# Substitutions in a minibinder against an HD domain-containing protein

The target is an HD domain-containing protein from Parafannyhessea umbonata.

Target sequence: MLTGEAIAKMVDFSAGNLHDVDHLLHVFGLAKAIAEGEGLDAETLHVIELAAVVHDIACPLCRKKYGSAPGKLQEKESAPLVREFFAGTDEPQETVERIAWVVSHHHTYEPVEGAVHRVILEADWLVNTSEGVRDGRPAPTRPAPFFATRTGLALFAAMFPPVAQ

Starting binder sequence: QDVFESDEALMRFLNPAIADARARNPNATWDDDLASVRRHIRARGNFSDAQADEIVALFKEYFPPGSHDDWR

Folding the sequences together gives this model.
């Protein structure tokens, strides 16, 4: 499945929720930037890009079922939705299961299980944090403790530069 | 040991507590959310100390510190 096709399908799935559309596009862009900056291979980059596009797939269901979308409940609901999203596509079942696992753990910050998981956590955190700052929250002085990639740390510093000493 | 019979029942309790924290302060932190959860536990008045501790543990599990706003 091409990443552009996955994006178009998630935009359709988002049913006019423009915040969710803007969020998924922003996470996709930063996840791609981190993955490329870390020199990850093409197969790993593909998994990261698709996982970024679909990482919030459970949010609409959680909002309807629970009145909100806490990370624990998103993780419980995500895997069947990811499998359904990729059903009938050319994605190998092994790739779909890697995406389903990462999406089901995208609010699990300890332990971090490999490069795909870490890149998704870092990209998602940067985007959520930037949304909070735009909404009037104080800019952070430090990234989340799970940050470890050189590229993710560089993006943090660029997006949330320290105020003058 | 299950203070709430389902995730839906738990969220019917936690959602108003978090909304109350945000109504008091639009910049509510995780600590403000927890303080509101504790106030809502006390206001209900029918929870034992063990049940109150379990509700706080469930809040921390479902809304871990440093979690993103997308769970809202």

Every structure described here, and every gain, loss or lack of change, comes from computation rather than measurement.

## M11T and H68F

The first variant is predicted to bind much worse, so the start remains the working design. Binder M11, in helix 1, lies against target Y66, P70 and L73, while loop residue H68 makes no lasting contact. The variant cannot be placed reliably on the target. Threonine may be too short for that nonpolar patch, although H68F could also contribute.

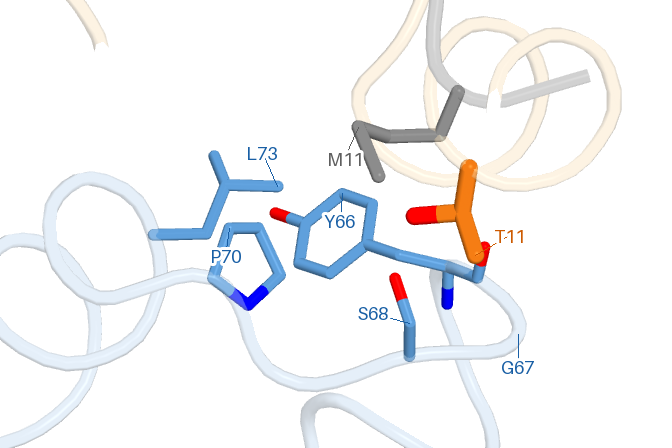
M11T, overlaid on the earlier pose near target Y66, P70 and L73, with the old side chain gray, the new one orange and target residues blue. These views use one predicted model apiece and draw its polar contacts as dashes; a bond that most other predictions lack is treated as absent in the text.

## R72Q

This substitution is predicted to be neutral and is not kept. The binder's terminal R72 only grazes target A69. Q72 forms a backbone hydrogen bond with target R63, but the extra contact brings no evident benefit.

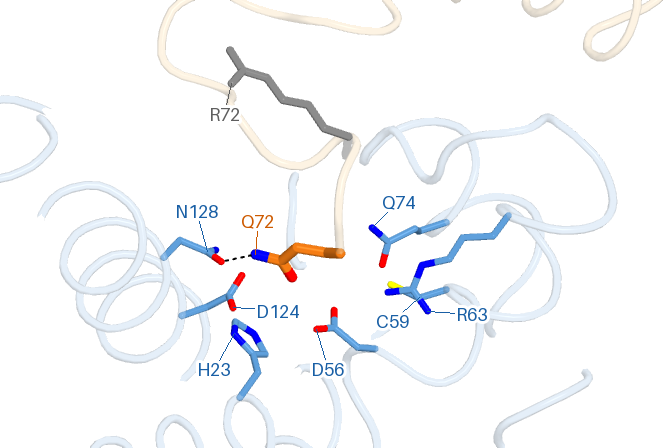
R72Q among target H23, D56 and R63, with the old binder overlaid on the new pose.

## M11W and N15A

Together these bring a large predicted loss and are discarded. Binder N15, in helix 1, hydrogen-bonds to target S68 and the backbone of Y66. Alanine cannot make those side-chain bonds, and tryptophan may crowd the space M11 fills. Either could explain why no dependable binding mode emerges.

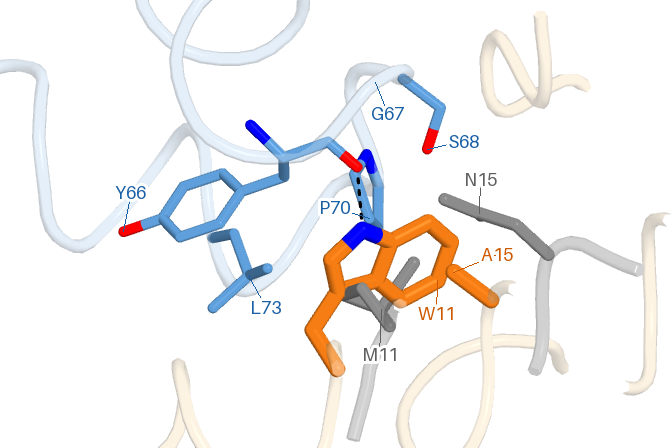
M11W and N15A beside target Y66, S68, P70 and L73.

## N27A

Predicted binding hardly moves, and the working design stands. Binder loop residue N27 skims target G136 and R137, and alanine skims only R137. Elsewhere, binder Y62 loses its hydrogen bond to target K76, which suggests that bond is dispensable.

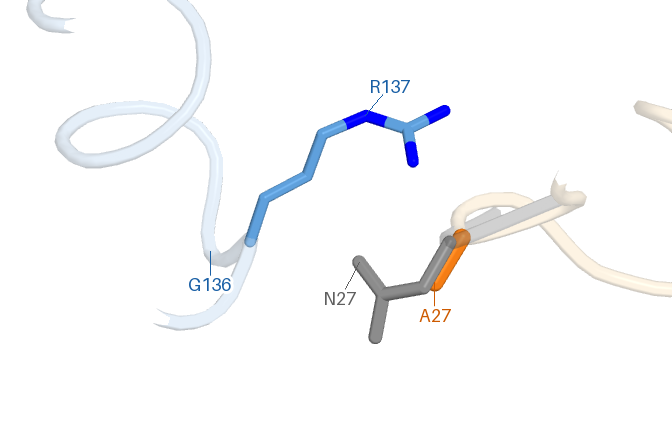
N27A near target G136 and R137.

## N15W

N15W is predicted to bind far worse and is dropped. No convincing complex is modelled, and this time position 15 alone is responsible. A bulky indole probably cannot reproduce the way asparagine's small amide bonds to target S68 and the Y66 backbone.

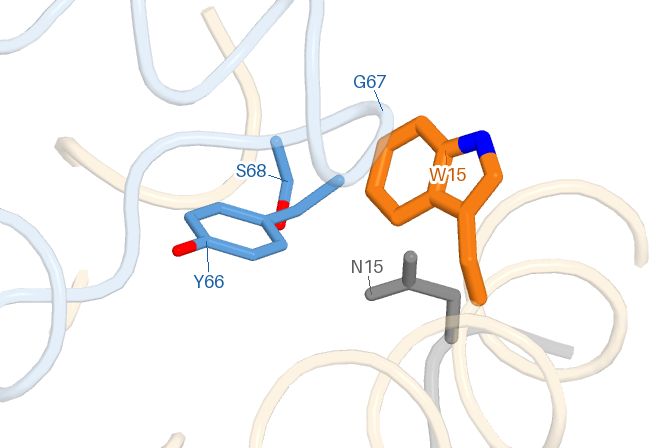
N15W next to target Y66, G67 and S68.

## W71Y

The prediction is essentially unchanged, so W71 stays. This binder loop residue makes a backbone-to-backbone hydrogen bond with target A69. Tyrosine instead rests against target P70, while binder D70 gains hydrogen bonds to target H107 and N128. The tail seems to trade one arrangement for a comparable one.

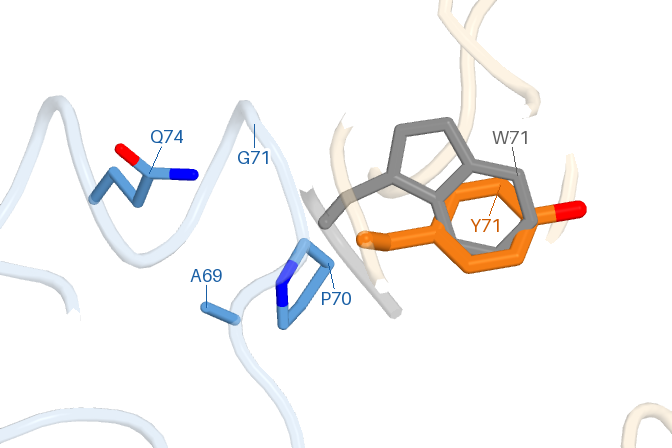
W71Y near target A69, P70 and Q74.

## D70Y

This variant is also predicted to be neutral and is set aside. Binder D70, in the tail, only brushes target A69, Q74, H107 and N128. Tyrosine finds no consistent partner, so little appears to be lost or gained.

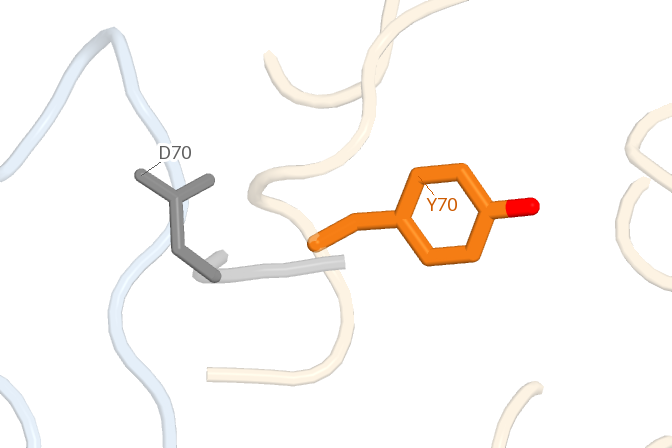
D70Y, with the old binder overlaid on the new pose and no target residue close enough to draw.

## E8Y

A large predicted loss rules out E8Y. Binder E8, in helix 1, sits against target K65 and Y66, whereas the variant has no trustworthy placement. The ring may be too bulky here, or the missing negative charge near K65 may matter.

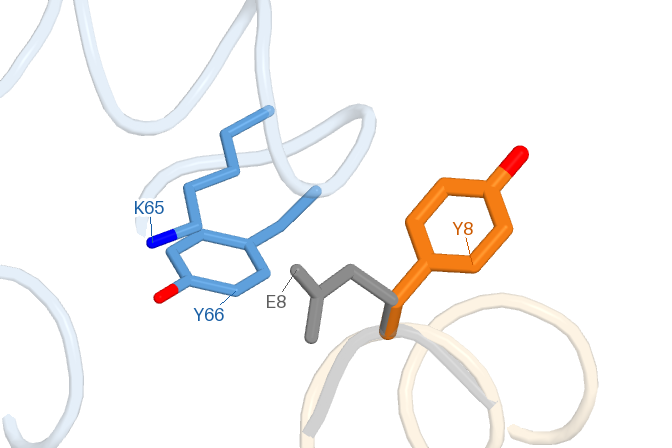
E8Y, overlaid on the earlier pose beside target K65 and Y66.

## E61W

There is no appreciable predicted change, and E61 is retained. From helix 3 of the binder, it leans on target K72 and forms a salt bridge with it. Tryptophan keeps the packing without the charge pairing. Binder Y62 loses its bond to target K76, while binder D70 gains one to target H107, so the effects may cancel.

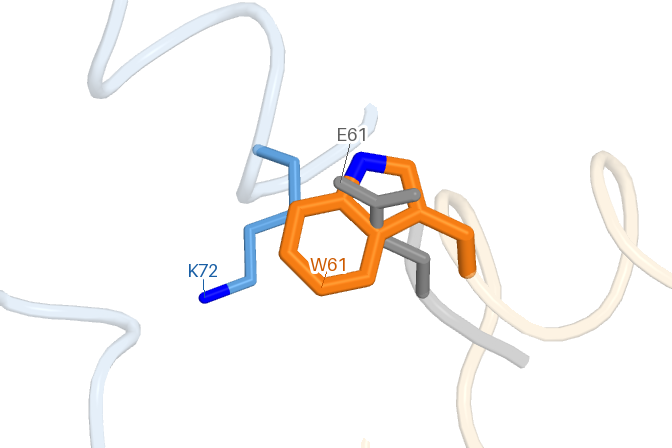
E61W against target K72.

## M11W and R22K

This pair is predicted to bind much worse and is not adopted. Binder R22, in helix 1, lies near the similarly charged target R137, and lysine preserves that charge. The complex again becomes uncertain. Crowding by W11 at target Y66, P70 and L73 is a plausible cause, but neither substitution is tested alone.

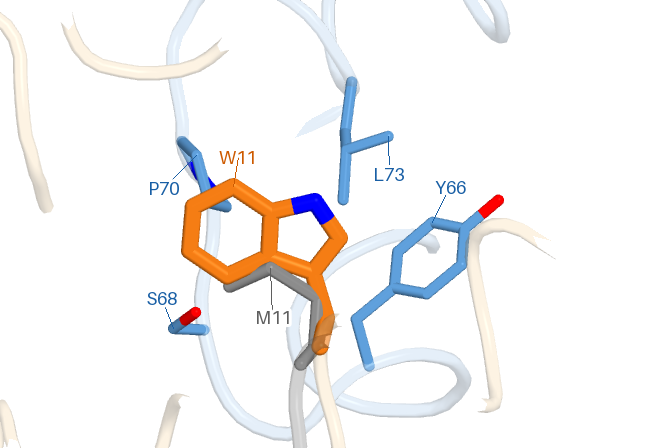
M11W beside target Y66, P70 and L73.

## M11H and R72Q

The result is a large predicted loss, leaving the working design as it is. No reliable bound arrangement is found. Because R72Q alone is neutral, suspicion falls on M11H. A rigid, polar imidazole probably fits target Y66, P70 and L73 less well than flexible, nonpolar methionine.

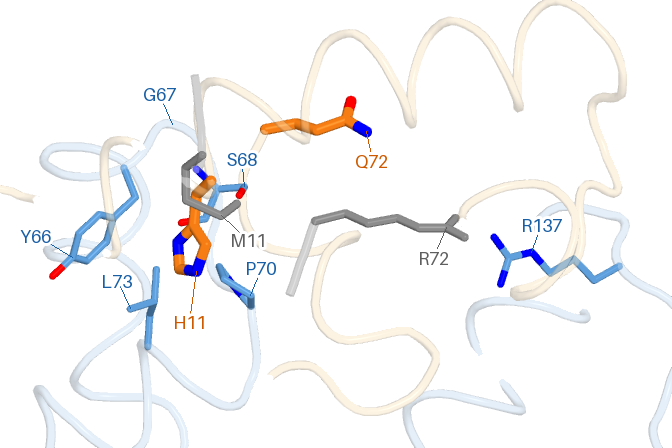
M11H and R72Q, overlaid on the earlier pose, with target Y66, P70, L73 and R137.

## N27G

N27G is predicted to bind about equally well and is not kept. Glycine has only glancing contact with target D135, G136 and R137, much like the asparagine it replaces. As with alanine, the side chain at binder position 27 seems to matter little.

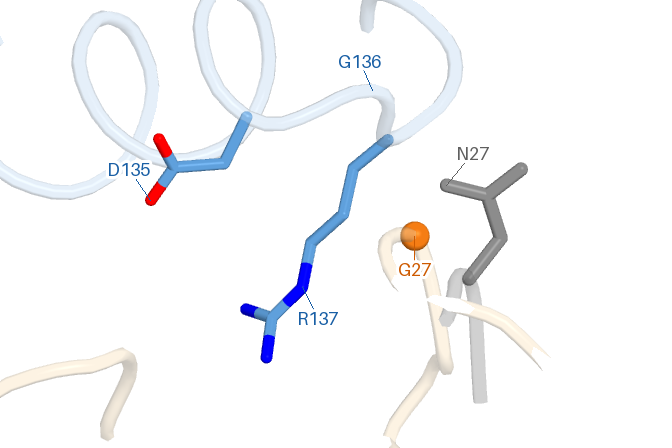
N27G near target D135, G136 and R137.

## D7K

This charge reversal is predicted to bind worse and is rejected. Binder D7, in helix 1, nestles against target Y66 and L73 and forms a salt bridge with K76. Lysine would put two positive charges together, which may explain why the variant's position on the target is uncertain.

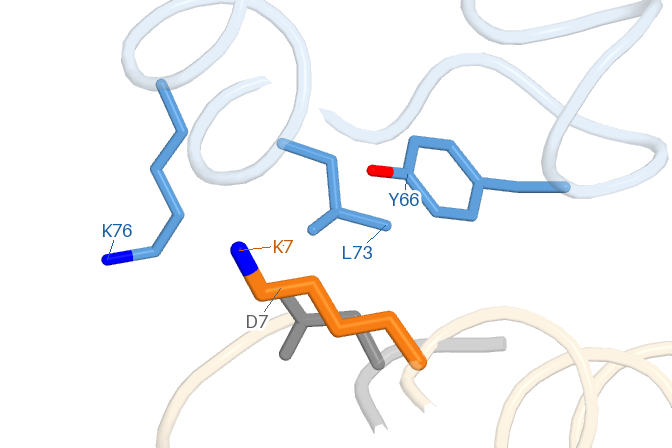
D7K near target Y66, L73 and K76.

## N15F and Y62F

These substitutions give a large predicted loss, and neither is carried forward. Binder Y62, in helix 3, lies against target K72 and L73 and hydrogen-bonds to K76. Phenylalanine removes the hydrogen-bonding groups at both binder positions, and no credible complex results. N15F is the likelier cause, since N15W is damaging alone and the K76 bond disappears in neutral variants, but the two are not separated.

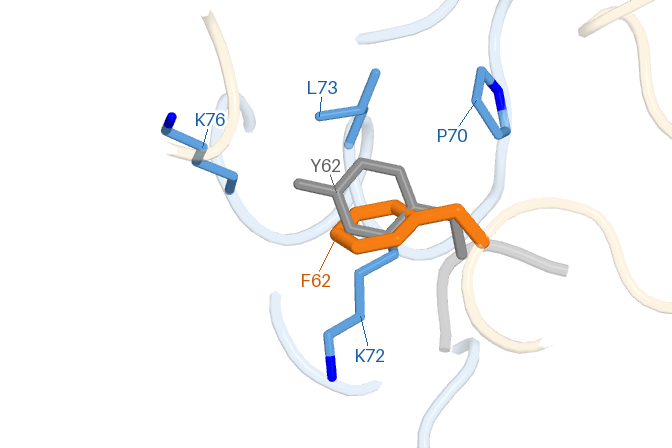
Y62F beside target K72, L73 and K76.

## S67D

S67D brings a predicted gain and becomes the working design. Serine at this binder loop position scarcely reaches target Y109. Aspartate settles against Y109 and hydrogen-bonds to both it and target H107. Its longer side chain ends in a carboxylate, a good acceptor for these donors, and probably helps anchor the tail.

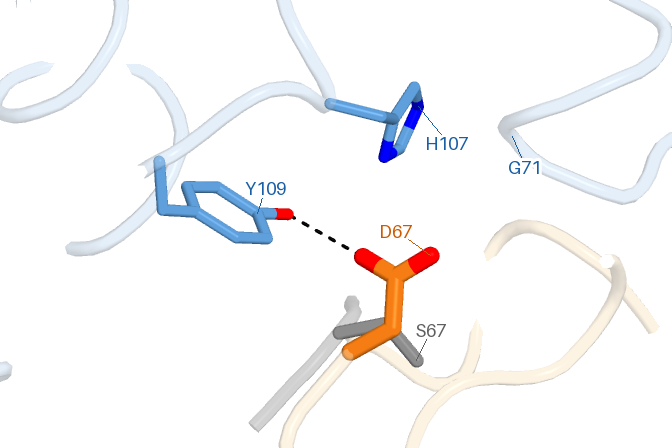
S67D with target H107 and Y109.

## W71Q and R72H

Added to S67D, this pair is predicted to bind better, and both substitutions enter the working design. Beforehand, binder W71 just grazes target A69, and binder R72 has no stable partner. Q71 makes only light contact with target C59, A69 and Q74. H72, however, tucks among target H19, D20, H23 and D56, hydrogen-bonding to both aspartates and, through its backbone, to N128. Binder D69 also comes to rest against target R137.

A compact imidazole that can donate hydrogen bonds seems suited to this polar pocket. The contacts point to H72, but the smaller Q71 may help it get there, so the gain belongs to the pair.

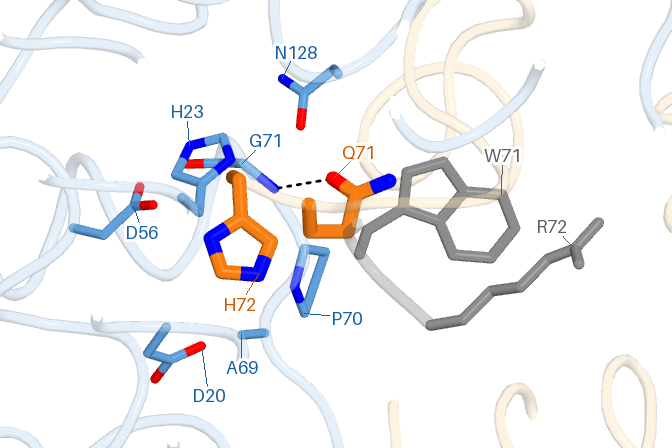
W71Q and R72H near target D20, H23, D56 and N128, with the old binder overlaid on the new pose.

## E8Q

The predicted effect is neutral, and E8 stays. Glutamine lies against target K65 and Y66 just as glutamate does. The charge therefore looks unnecessary, at least in this design, which makes shape the likelier reason for the predicted loss with E8Y.

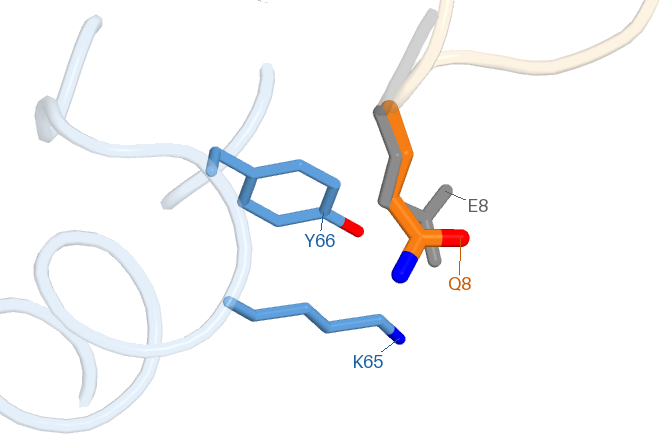
E8Q against target K65 and Y66.

## E8Q and F63Q

This combination leaves predicted binding about level and is not taken up. Binder Q8 again meets target K65 and Y66. In the binder's loop, F63 rests on target P70, which Q63 hardly reaches, while binder A28 gains a backbone hydrogen bond to target R137. The aromatic contact is either minor or compensated.

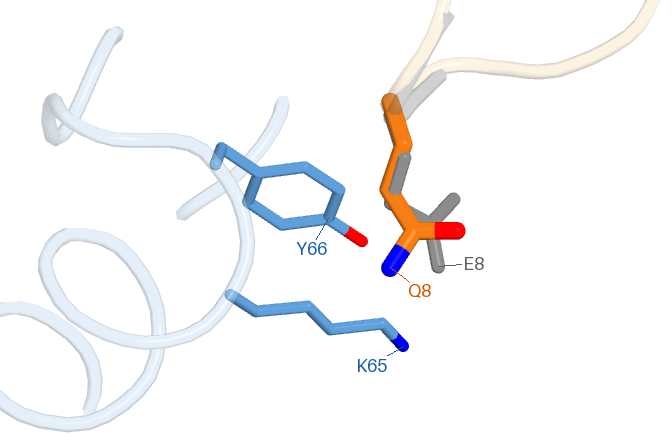
E8Q beside target K65 and Y66.

## G66A

G66A is predicted to bind better and joins the working design. Glycine in this binder loop has no persistent contact, whereas alanine's methyl group sits against target Y109. Alanine may also stiffen the loop next to binder D67, lowering the cost of holding it in place.

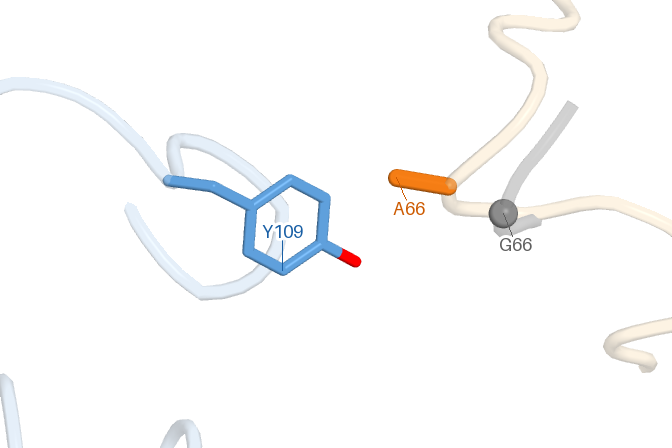
G66A against target Y109.

## The final design

The best design carries G66A, S67D, W71Q and R72H. It shows a large predicted gain over the start, and its interface is modelled with confidence.

Final binder sequence: QDVFESDEALMRFLNPAIADARARNPNATWDDDLASVRRHIRARGNFSDAQADEIVALFKEYFPPADHDDQH

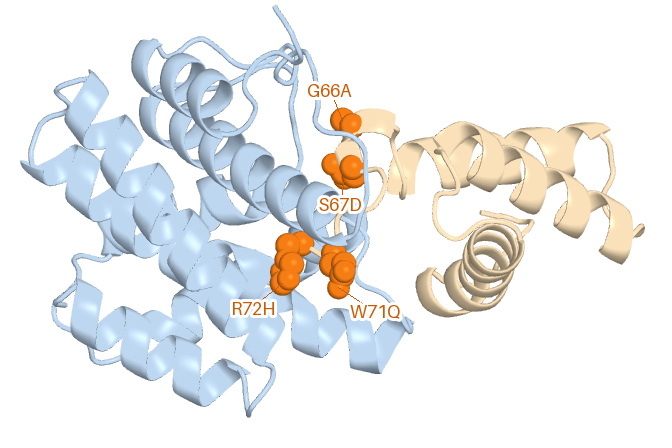
The final complex, with the target pale blue, the binder pale orange and side chains that differ from the start as orange spheres.

## What this target wants from a binder

The predictions favor preserving the face of helix 1 that meets target Y66. Binder position 7 suits an acid facing target K76, and position 8 a glutamate or glutamine. Position 15 suits a small amide that bonds to target S68 and the Y66 backbone. Flexible, nonpolar methionine looks safest at 11, though it is never changed alone. Avoid lysine at 7 and aromatic rings at 8, 11 or 15.

Binder E61, Y62 and F63 cover target K72, L73 and P70, but the salt bridge at 61, the hydrogen bond at 62 and the ring at 63 each appear replaceable. Position 27 contributes little.

The predicted gains all come from the binder's tail. They favor a small nonpolar side chain at 66 against target Y109 and a carboxylate at 67 bonding to target H107 and Y109, with binder D69 still paired to target R137. At the tip, they favor glutamine at 71 together with histidine at 72, whose ring occupies the pocket formed by target H19, D20, H23 and D56.